The target is an OsmC family protein from Bacteroidota.

Target sequence: MKINLERINDKYLFELTNKNGHKILLDRKYSEDYNVKGPSPMELLLMGVAGCSSIDIISILEKQKLQAKSYKMEVFGDRESEPGSPFSKIHVELQIDGDIPPDRIIRAAHLSFDKYCSVSKNLEKTSEIAHSIILNGKKIKIA

Starting minibinder sequence: SEEEIATLRRIQDILEAELDRLLEAIDELKKSGDGDEEEREELDEIFFAVIEAAMEVDDEIERLLQ

The two are predicted to dock like this:
């Protein structure tokens, strides 16, 4: 797996490209009047957690013949103030609607975060990763 | 290789067929009401073990396509 980065302004705007030609922008605010044109590198890690875990969860639900009517996720990261600090905590909130038994979505999320989410497995070496599930508007108990 | 991917896709089909059979068996236990909690839990654990096998095959195919 290989990606390339090119600096495209005289500040912190970068274009990243994969081998298939897909492009994303990363940016960093350097003044109050500057509007960023892409996420920060740390935000990209949170986006990676969201995407990777959701691929697993959707795949596991589909293997059970379960379909979500809507599927959303919020990911929160906490950092200490020391320079270069990793996330100390990452919290993933899954918001899912559908005719899905609670035990089935609990198992799917558990399998993803414990075993199959490679992004989470990379980050959990330095970050506490936890998740919660809101099913049909109600937070469900996952412990 | 193309041969490895073709073999893994055949394994995917076998695992998906097994998942379908397990879903039917789980549904039959619910409808009959004759199965006890332990029997339902055992069948469910087998079902998720097959899901895990299917996830691992899917991941290997993705790795070979990259």
């Amino acid at each position: 797996m290989k990606i390339n980065l090119e600096r495209i302004n005289d500040k912190y705007l970068f274009e990243l490209t994969n081998k298939n030609g897909h492009k994303i922008l990363l940016d960093r605010k350097y003044s109050e009047d500057y509007n960023v044109k892409g996420p920060s590198p740390m935000e990209l890690l949170l986006m990676g957690v969201a995407g990777c875990s959701s691929i697993d969860i959707i795949s596991i639900l589909e293997k059970q013949k379960l379909q979500a009517k809507s599927y959303k996720m919020e990911v929160f990261g906490d950092r200490e103030s020391e320079p270069g600090s990793p996330f100390s905590k990452i919290h993933v909130e899954l918001q899912i609607d559908g005719d899905i038994p609670p035990d089935r979505i609990i198992r799917a999320a558990h399998l993803s975060f414990d075993k199959y989410c490679s992004v989470s497995k990379n980050l959990e070496k330095t970050s506490e990763i936890a998740h919660s599930i809101i099913l049909n508007g109600k937070k469900i108990k996952i412990a | 290789s193309e041969e490895e991917i073709a073999t893994l896709r055949r394994i995917q089909d076998i695992l998906e067929a097994e998942l379908d059979r397990l879903l039917e068996a789980i549904d039959e236990l619910k409808k009959s009401g004759d199965g006890d909690e332990e029997e339902r839990e055992e069948l469910d654990e087998i079902f998720f073990a097959v899901i895990e096998a299917a996830m691992e095959v899917d991941d290997e195919i993705e790795r070979l396509l990259q």

Every structure and outcome described here is a computed prediction, and none rests on a binding measurement.

What does L19M/E45K/F48L/Q66E do to the starting binder? Its Leu19 rests against target Lys63, Glu45 forms a salt bridge with target Arg107, Phe48 lies against target Gln64, Arg104, Arg107 and Leu111, and Gln66 makes a backbone hydrogen bond to target Lys19.

Prediction: The mutant is a poorer predicted binder, with no reliable placement on the target. A lysine facing Arg107 and a smaller side chain at 48 are both plausible causes, but this mutant cannot separate them.

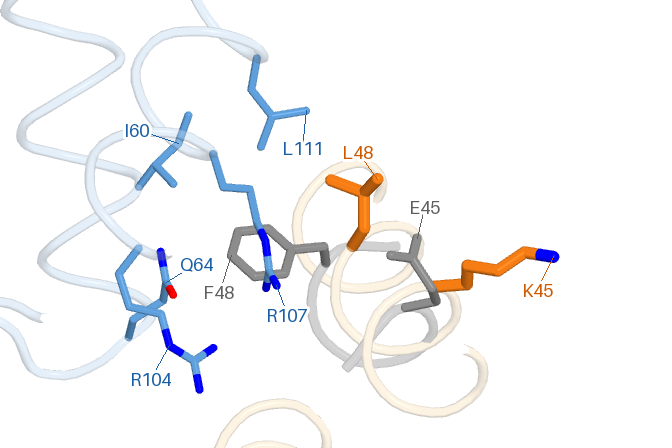
F48L and E45K near target Gln64, Arg104, Arg107 and Leu111, with old side chains gray, new ones orange and target residues blue. Each close-up shows one of several predicted models, with close polar atoms joined by dashes; the text counts only contacts that most of the models share.

What about F48W alone, which enlarges the ring lying against target Gln64, Arg104, Arg107 and Leu111?

Prediction: The swap is predicted to be tolerated, and the starting binder remains the best design so far. Trp48 keeps those neighbors and reaches target Ile60, while binder Ile51 loses touch with target Gln64. The gain and loss may offset each other.

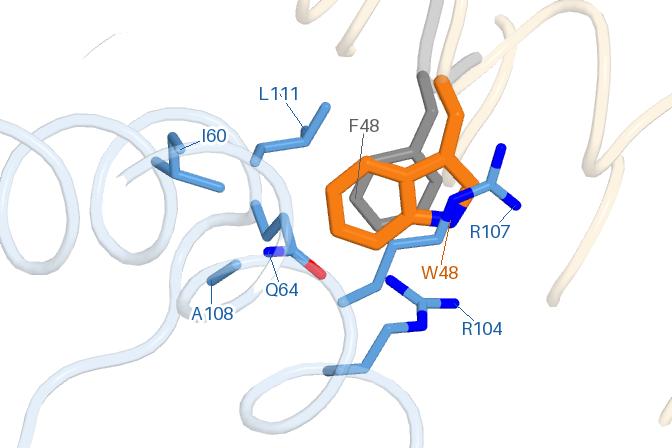
F48W among target Ile60, Gln64, Arg104, Arg107, Ala108 and Leu111.

How does E52I/A54K/L65F fare? Binder Glu52 has a salt bridge to target Lys115, a backbone hydrogen bond to Tyr116, and packing against Leu111 and Tyr116. Binder Ala54 touches target Lys63, and Leu65 has no lasting contact.

Prediction: The modelled interface deteriorates sharply, and no bound arrangement is trustworthy. Isoleucine cannot pair with Lys115, and a lysine at 54 would put a positive charge beside Lys63, so either could contribute.

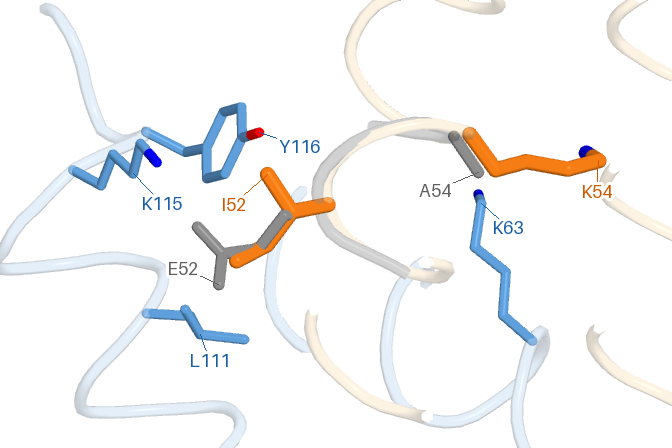
E52I and A54K with target Lys63, Leu111, Lys115 and Tyr116.

What follows from L19E/L23Y/M55H? Binder Leu19 and Leu23 touch target Lys63 and Lys65 respectively, while Met55 sits among target Asp56, Ile60, Lys63 and Tyr116.

Prediction: Modelled binding is essentially unchanged, and the swaps are not kept. Glu19 still touches Lys63, and Tyr23 adds target Gln64. His55 hydrogen-bonds to target Asp56 but leaves Lys63, and binder Asp59 comes close to that same target aspartate. Repulsion between the acids may cancel some of the gain.

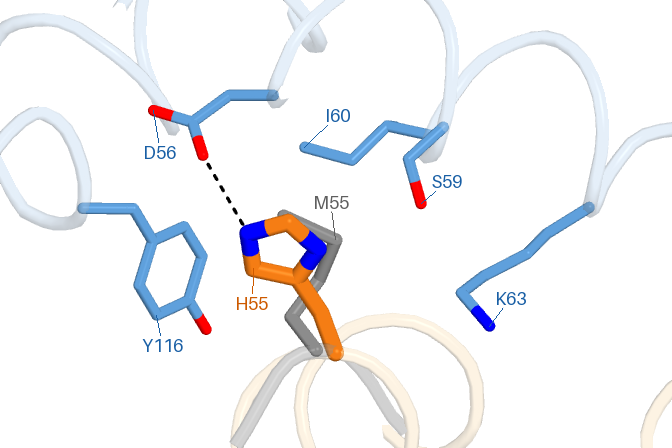
M55H beside target Asp56, Ser59, Ile60, Lys63 and Tyr116.

What happens with L23I/F48W/I51L/E56A? Binder Leu23 touches target Lys65, Phe48 occupies the patch around target Arg104 and Arg107, and Ile51 meets target Ile60, Lys63 and Gln64. Binder Glu56 pairs with target Lys115 and hydrogen-bonds to Tyr116.

Prediction: The combination is predicted to be neutral and is set aside. Ala56 has no lasting contact, Leu51 gives up Gln64, Ile23 shifts onto it, and the backbone hydrogen bonds of binder Glu52 and Gln66 disappear. Trp48 reaching Ile60, and a new salt bridge from binder Glu16 to Lys63, may compensate.

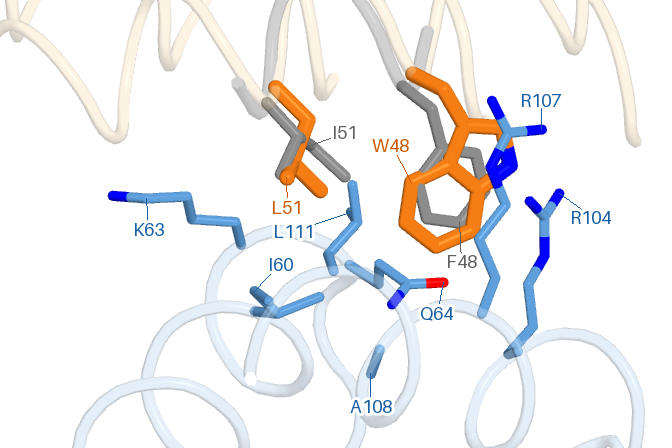
F48W and I51L with target Ile60, Lys63, Gln64, Arg104, Arg107 and Leu111.

What is the effect of D59H, where the binder's aspartate only grazes target Tyr116?

Prediction: The modelled interface holds level, so the starting binder stays. His59 settles against Tyr116, but binder Glu56 loses its hydrogen bond to that tyrosine, which looks like an even trade.

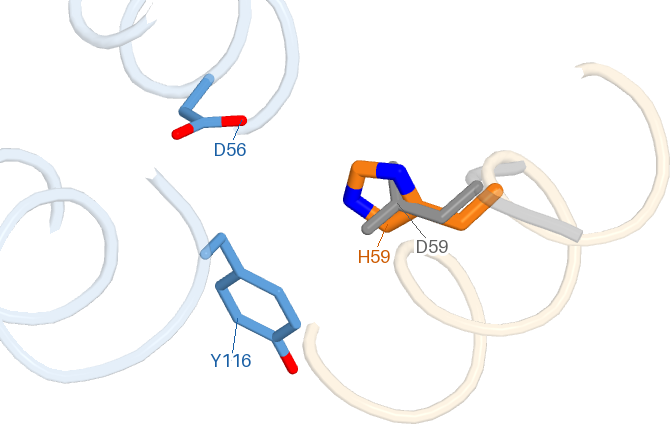
D59H near target Asp56 and Tyr116.

How does the binder respond to L19M/F47Y/E56R? Its Leu19 touches target Lys63, Phe47 touches target Gln64, and Glu56 engages target Lys115 and Tyr116.

Prediction: These swaps are predicted to impair binding. Met19 keeps Lys63 and Tyr47 adds target Arg104, but Arg56 only brushes Tyr116, and binder Leu23, Ile51 and Glu52 each lose an interaction. Since alanine at 56 was tolerated in another combination, a positive charge near Lys115 is a likelier culprit than the missing acid alone.

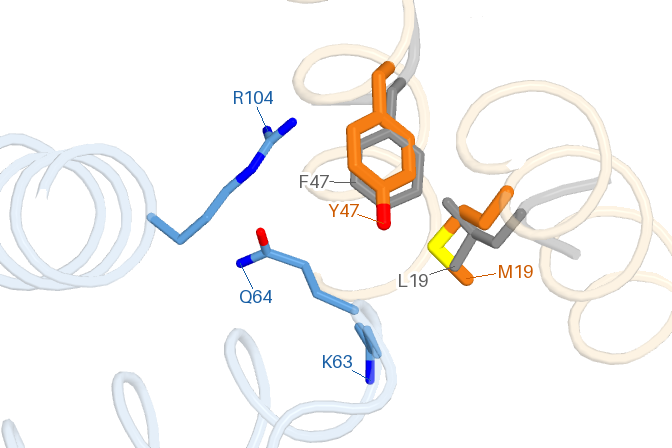
F47Y and L19M with target Lys63, Gln64 and Arg104.

What comes of L23M, at a binder leucine that leans on target Lys65?

Prediction: Predicted binding hardly moves, and leucine stays. Met23 touches both Lys65 and target Gln64, while binder Ile51 lets go of Gln64. The flexible methionine seems merely to redistribute the packing.

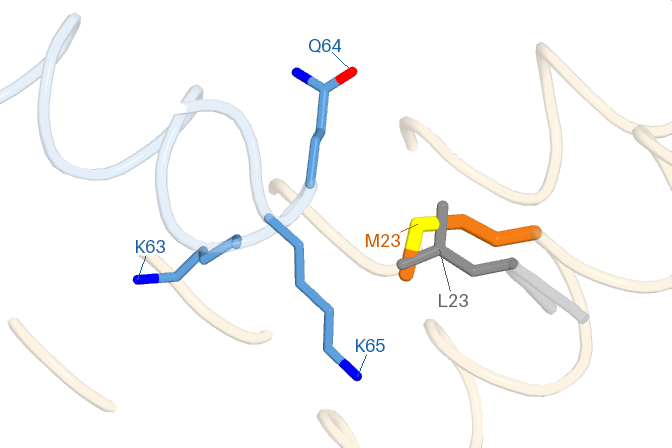
L23M beside target Lys63, Gln64 and Lys65.

What does F48L do by itself, replacing the binder ring that meets target Gln64, Arg104, Arg107 and Leu111?

Prediction: The swap is predicted to be damaging, leaving the binder without a dependable position on the target. It could therefore account for the first mutant's decline. With phenylalanine and tryptophan both accepted, the site probably wants a broad, flat ring against the arginines and Leu111.

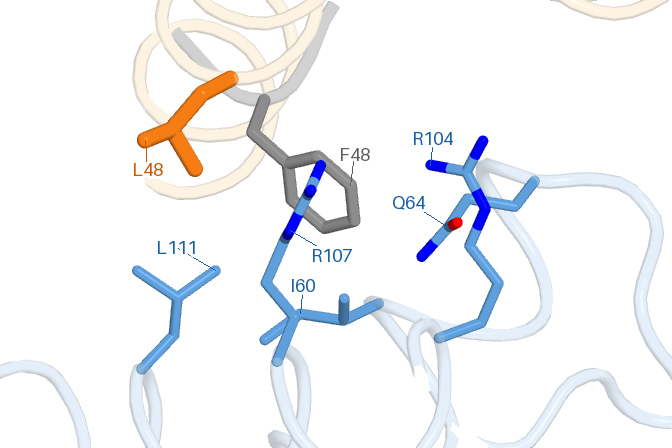
F48L among target Ile60, Gln64, Arg104, Arg107 and Leu111.

And F47L, at the neighboring binder phenylalanine, which lies against target Gln64?

Prediction: The modelled interface improves, and this mutant becomes the best design so far. Leu47 makes only glancing contact with Gln64 and target Arg104, so its contacts do not explain the gain. A smaller side chain may let the binder seat differently, which would fit the earlier decline of the mutant carrying tyrosine here.

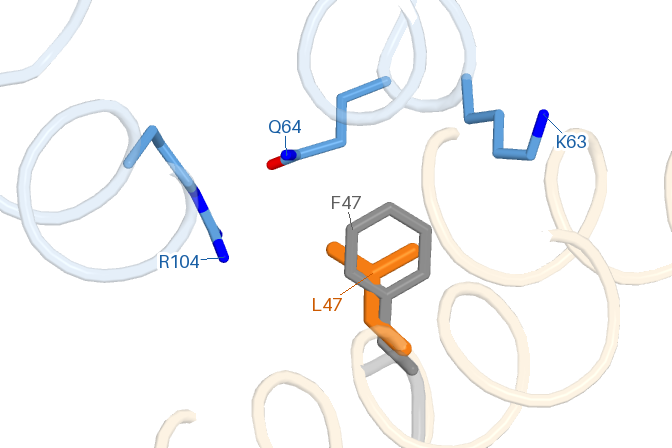
F47L near target Lys63, Gln64 and Arg104.

With Leu47 in place, what does D20S/L23A/E52D do? Binder Asp20 pairs with target Lys65, Leu23 now touches target Gln64, and Glu52 engages target Leu111, Lys115 and Tyr116.

Prediction: This is a much poorer predicted binder. Ser20 loses the salt bridge, and Ala23 has no lasting contact. Asp52 holds Lys115 and Tyr116 but no longer reaches Leu111. Binder Glu56 also loses its hydrogen bond to Tyr116, and binder Lys30 approaches the like-charged target Arg104. Shortening all these side chains probably costs both packing and charge pairing.

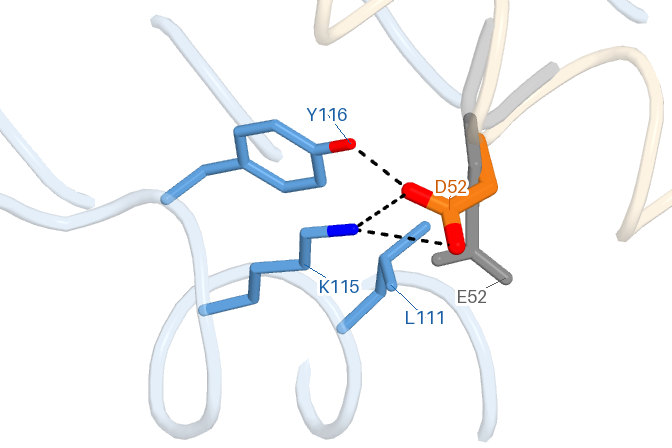
E52D with target Leu111, Lys115 and Tyr116.

What about L23K/F48L/E52Q? Binder Leu23 touches target Gln64, Phe48 lies against target Gln64, Arg104 and Arg107, and Glu52 pairs with target Lys115 beside Leu111 and Tyr116.

Prediction: The swaps are predicted to impair binding severely, and no credible complex emerges. F48L was already harmful alone. Removing the charge at 52 and bringing a lysine to this positive surface may deepen the loss.

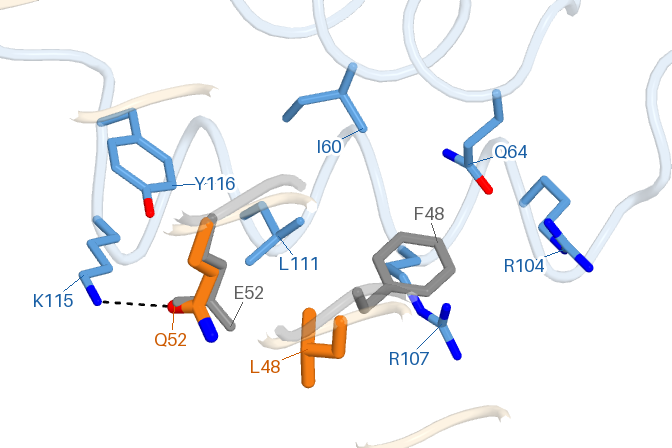
E52Q and F48L with target Gln64, Arg104, Arg107, Leu111, Lys115 and Tyr116.

How does D44E/E56D/D59H turn out? Binder Asp44 pairs with target Arg104 while sitting near the like-charged Asp103. Binder Glu56 engages target Lys115 and Tyr116, and Asp59 grazes Tyr116.

Prediction: The set is predicted to be advantageous, giving a new best design so far. Glu44 and binder Asp56 retain their predecessors' interactions, and His59 rests on Tyr116. Binder Glu52 gains packing against Lys115 and Met55 reaches target Ser59, though Ile51 leaves target Lys63. D59H alone was neutral earlier, when it cost the hydrogen bond from position 56. That bond survives here, so the swaps may cooperate.

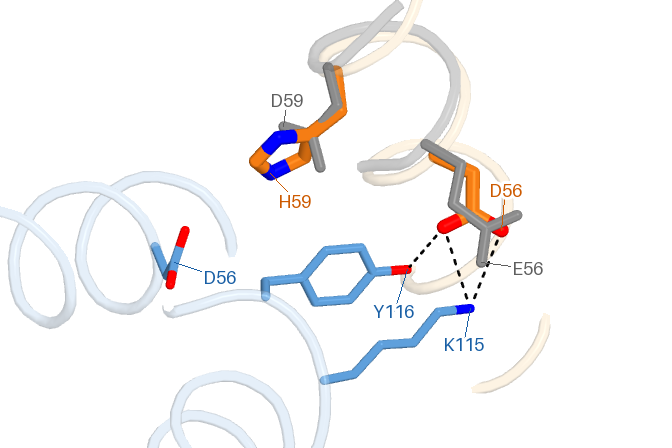
E56D and D59H beside target Asp56, Lys115 and Tyr116.

What does F48W/A53Q/A54S/L65Q do to that design? Binder Phe48 meets target Gln64, Arg104 and Arg107, and Ala54 touches target Lys63. Ala53 and Leu65 have no lasting contacts.

Prediction: The mutant is a better predicted binder and takes over as the best design so far. Trp48 extends to target Ile60, Ala108 and Leu111, and Ser54 hydrogen-bonds to Lys63. Neither glutamine engages the target, and binder Met55 releases target Ser59. The wider ring and new hydrogen bond are plausible contributors, but F48W was neutral in the starting binder and cannot be given sole credit.

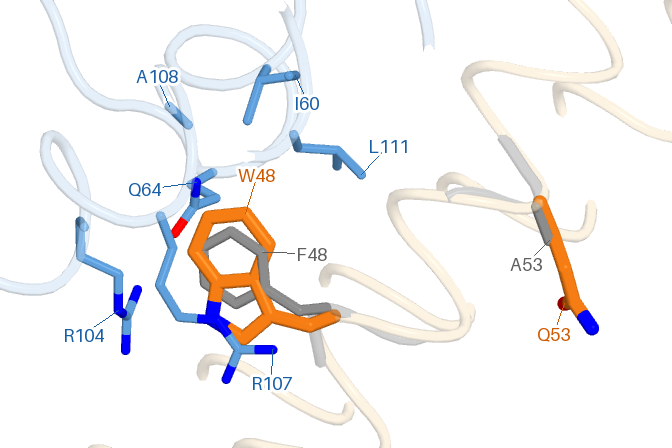
F48W and A53Q with target Ile60, Gln64, Arg104, Arg107, Ala108 and Leu111.

What results from L23M/E45D/M55L? Binder Leu23 touches target Gln64, Glu45 pairs with target Arg107, and Met55 sits among target Asp56, Ile60, Lys63 and Tyr116.

Prediction: The modelled interface deteriorates. Met23 keeps Gln64, but Asp45 appears too short to reach Arg107. Leu55 trades target Asp56 for Leu111, and binder Glu52 loses its packing against target Lys115 and Tyr116. L23M was harmless earlier, which points toward the other swaps.

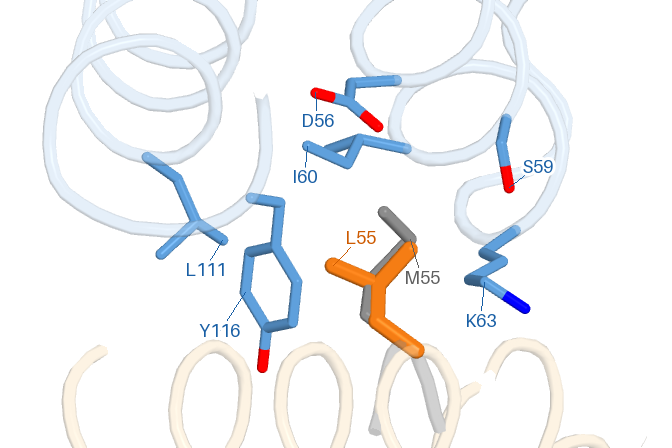
M55L among target Asp56, Ser59, Ile60, Lys63, Leu111 and Tyr116.

How does D20Y/I26W/W48Q/D56E compare? Binder Asp20 pairs with target Lys65, Ile26 grazes target Arg104, Trp48 spans the patch from target Ile60 to Leu111, and binder Asp56 engages target Lys115 and Tyr116.

Prediction: The combination is predicted to be highly damaging. Gln48 only skims target Arg107 and Leu111, Tyr20 touches Lys65 without a salt bridge, and Trp26 still just grazes Arg104. Glu56 loses Lys115, and binder Glu45 loses Arg107. Removing the ring at 48 probably matters, as it did with leucine, though the broken salt bridges may share the blame.

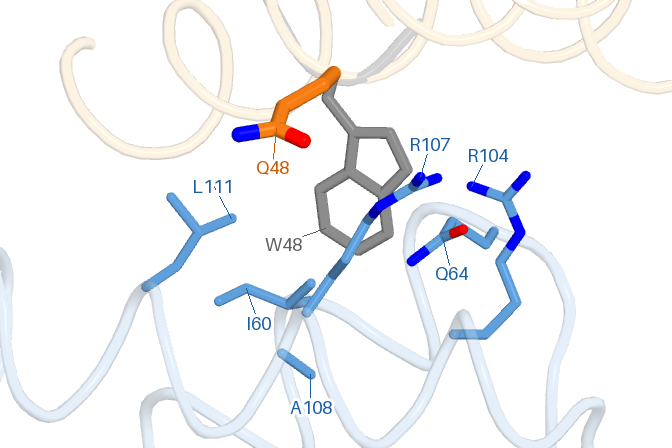
W48Q with target Ile60, Gln64, Arg104, Arg107, Ala108 and Leu111.

What happens with K30E/W48F/S54A/D56V? Binder Lys30 lies near the like-charged target Arg104, and Trp48 covers the patch that includes target Ile60 and Ala108. Binder Ser54 hydrogen-bonds to target Lys63, and binder Asp56 engages target Lys115 and Tyr116.

Prediction: A poorer predicted binder results. Glu30 removes the repulsion but finds no partner. Phe48 misses Ile60 and Ala108, Ala54 cannot make the hydrogen bond, and Val56 is left brushing Tyr116. The decline fits a role for Trp48, Ser54 and binder Asp56 without isolating any of them.

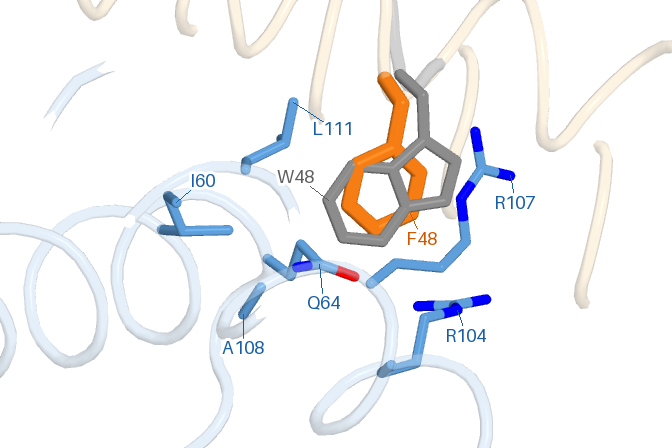
W48F among target Ile60, Gln64, Arg104, Arg107, Ala108 and Leu111.

What is the effect of L19Y/D20S/E52K/D58S? Binder Leu19 touches target Lys63, while Asp20, Glu52 and Asp58 form salt bridges with target Lys65, Lys115 and Lys63 respectively.

Prediction: The modelled interface deteriorates greatly. Tyr19 still meets Lys63, but the serines hardly reach their lysines. Lys52 keeps target Leu111 and the backbone hydrogen bond to Tyr116 while losing Lys115. Stripping acids from a binder that faces so many lysines is the likely cause.

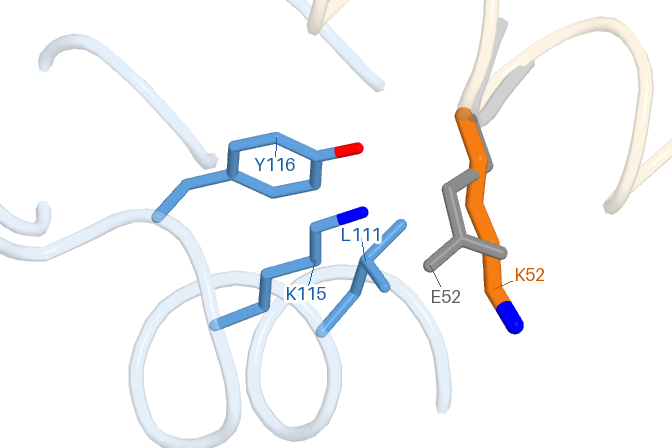
E52K beside target Leu111, Lys115 and Tyr116.

What does L19K do alone, where the binder's leucine rests against target Lys63?

Prediction: The swap is predicted to impair binding and is not kept. Lys19 of the binder still touches Lys63 but brings a like charge next to it. Repulsion is the probable reason, consistent with glutamate being tolerated here in an earlier combination.

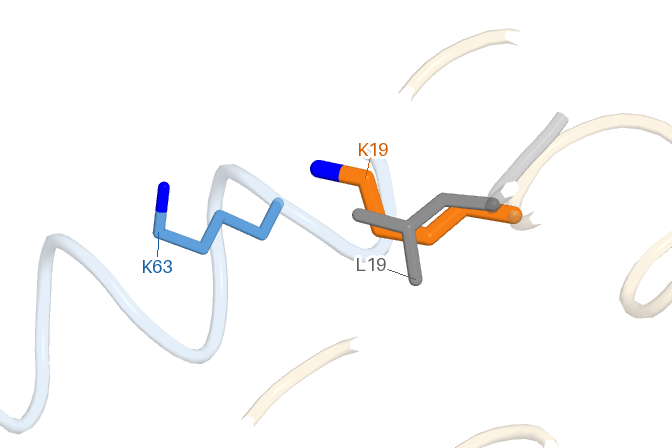
L19K next to target Lys63.

The best design overall carries D44E/F47L/F48W/A53Q/A54S/E56D/D59H/L65Q. It is a far better predicted binder than the starting one, and its interface is modelled with confidence.

Final sequence: SEEEIATLRRIQDILEAELDRLLEAIDELKKSGDGDEEEREELEEILWAVIEQSMDVDHEIERLQQ

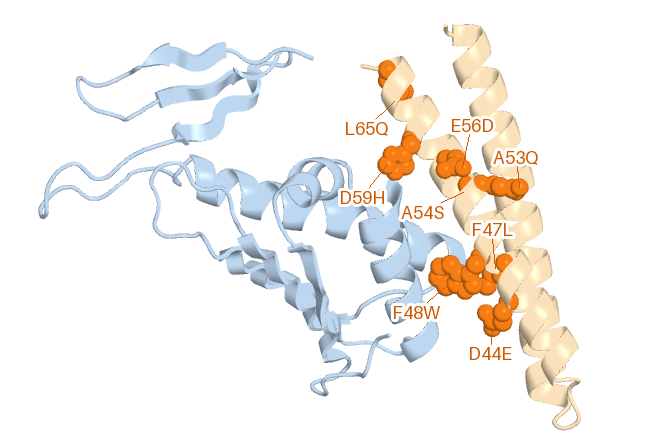
The whole final complex, with the target pale blue, the binder pale orange and side chains that differ from the start as orange spheres.

What does this target want from a binder? The predictions favor an aromatic core surrounded by acids, mostly on the binder's second helix. Binder position 48 needs a large ring, with tryptophan covering target Ile60, Gln64, Arg104, Arg107, Ala108 and Leu111. Binder Ile51 and Met55 continue the packing over Ile60, while Leu19 and Leu23 on the first helix rest against target Lys63 and Gln64. Leucine is preferred to phenylalanine at 47, the only gain traced to a single swap.

Around that core, the predictions favor binder Asp20 for target Lys65, Glu44 for Arg104, Glu45 for Arg107, Asp58 for Lys63, and Glu52 and Asp56 for Lys115 and Tyr116. Binder Ser54 and His59 add a hydrogen bond to Lys63 and packing on Tyr116, though each helped only as part of a combination.

The predictions argue against losing the ring at binder position 48 and against a lysine at 19. With less certainty, because these swaps came in groups, they also disfavor positive charges at 23, 45, 52, 54 and 56, removing the acid at 20, and shortening the glutamates at 45 and 52. Every mutant that replaced Glu52 was a much poorer predicted binder.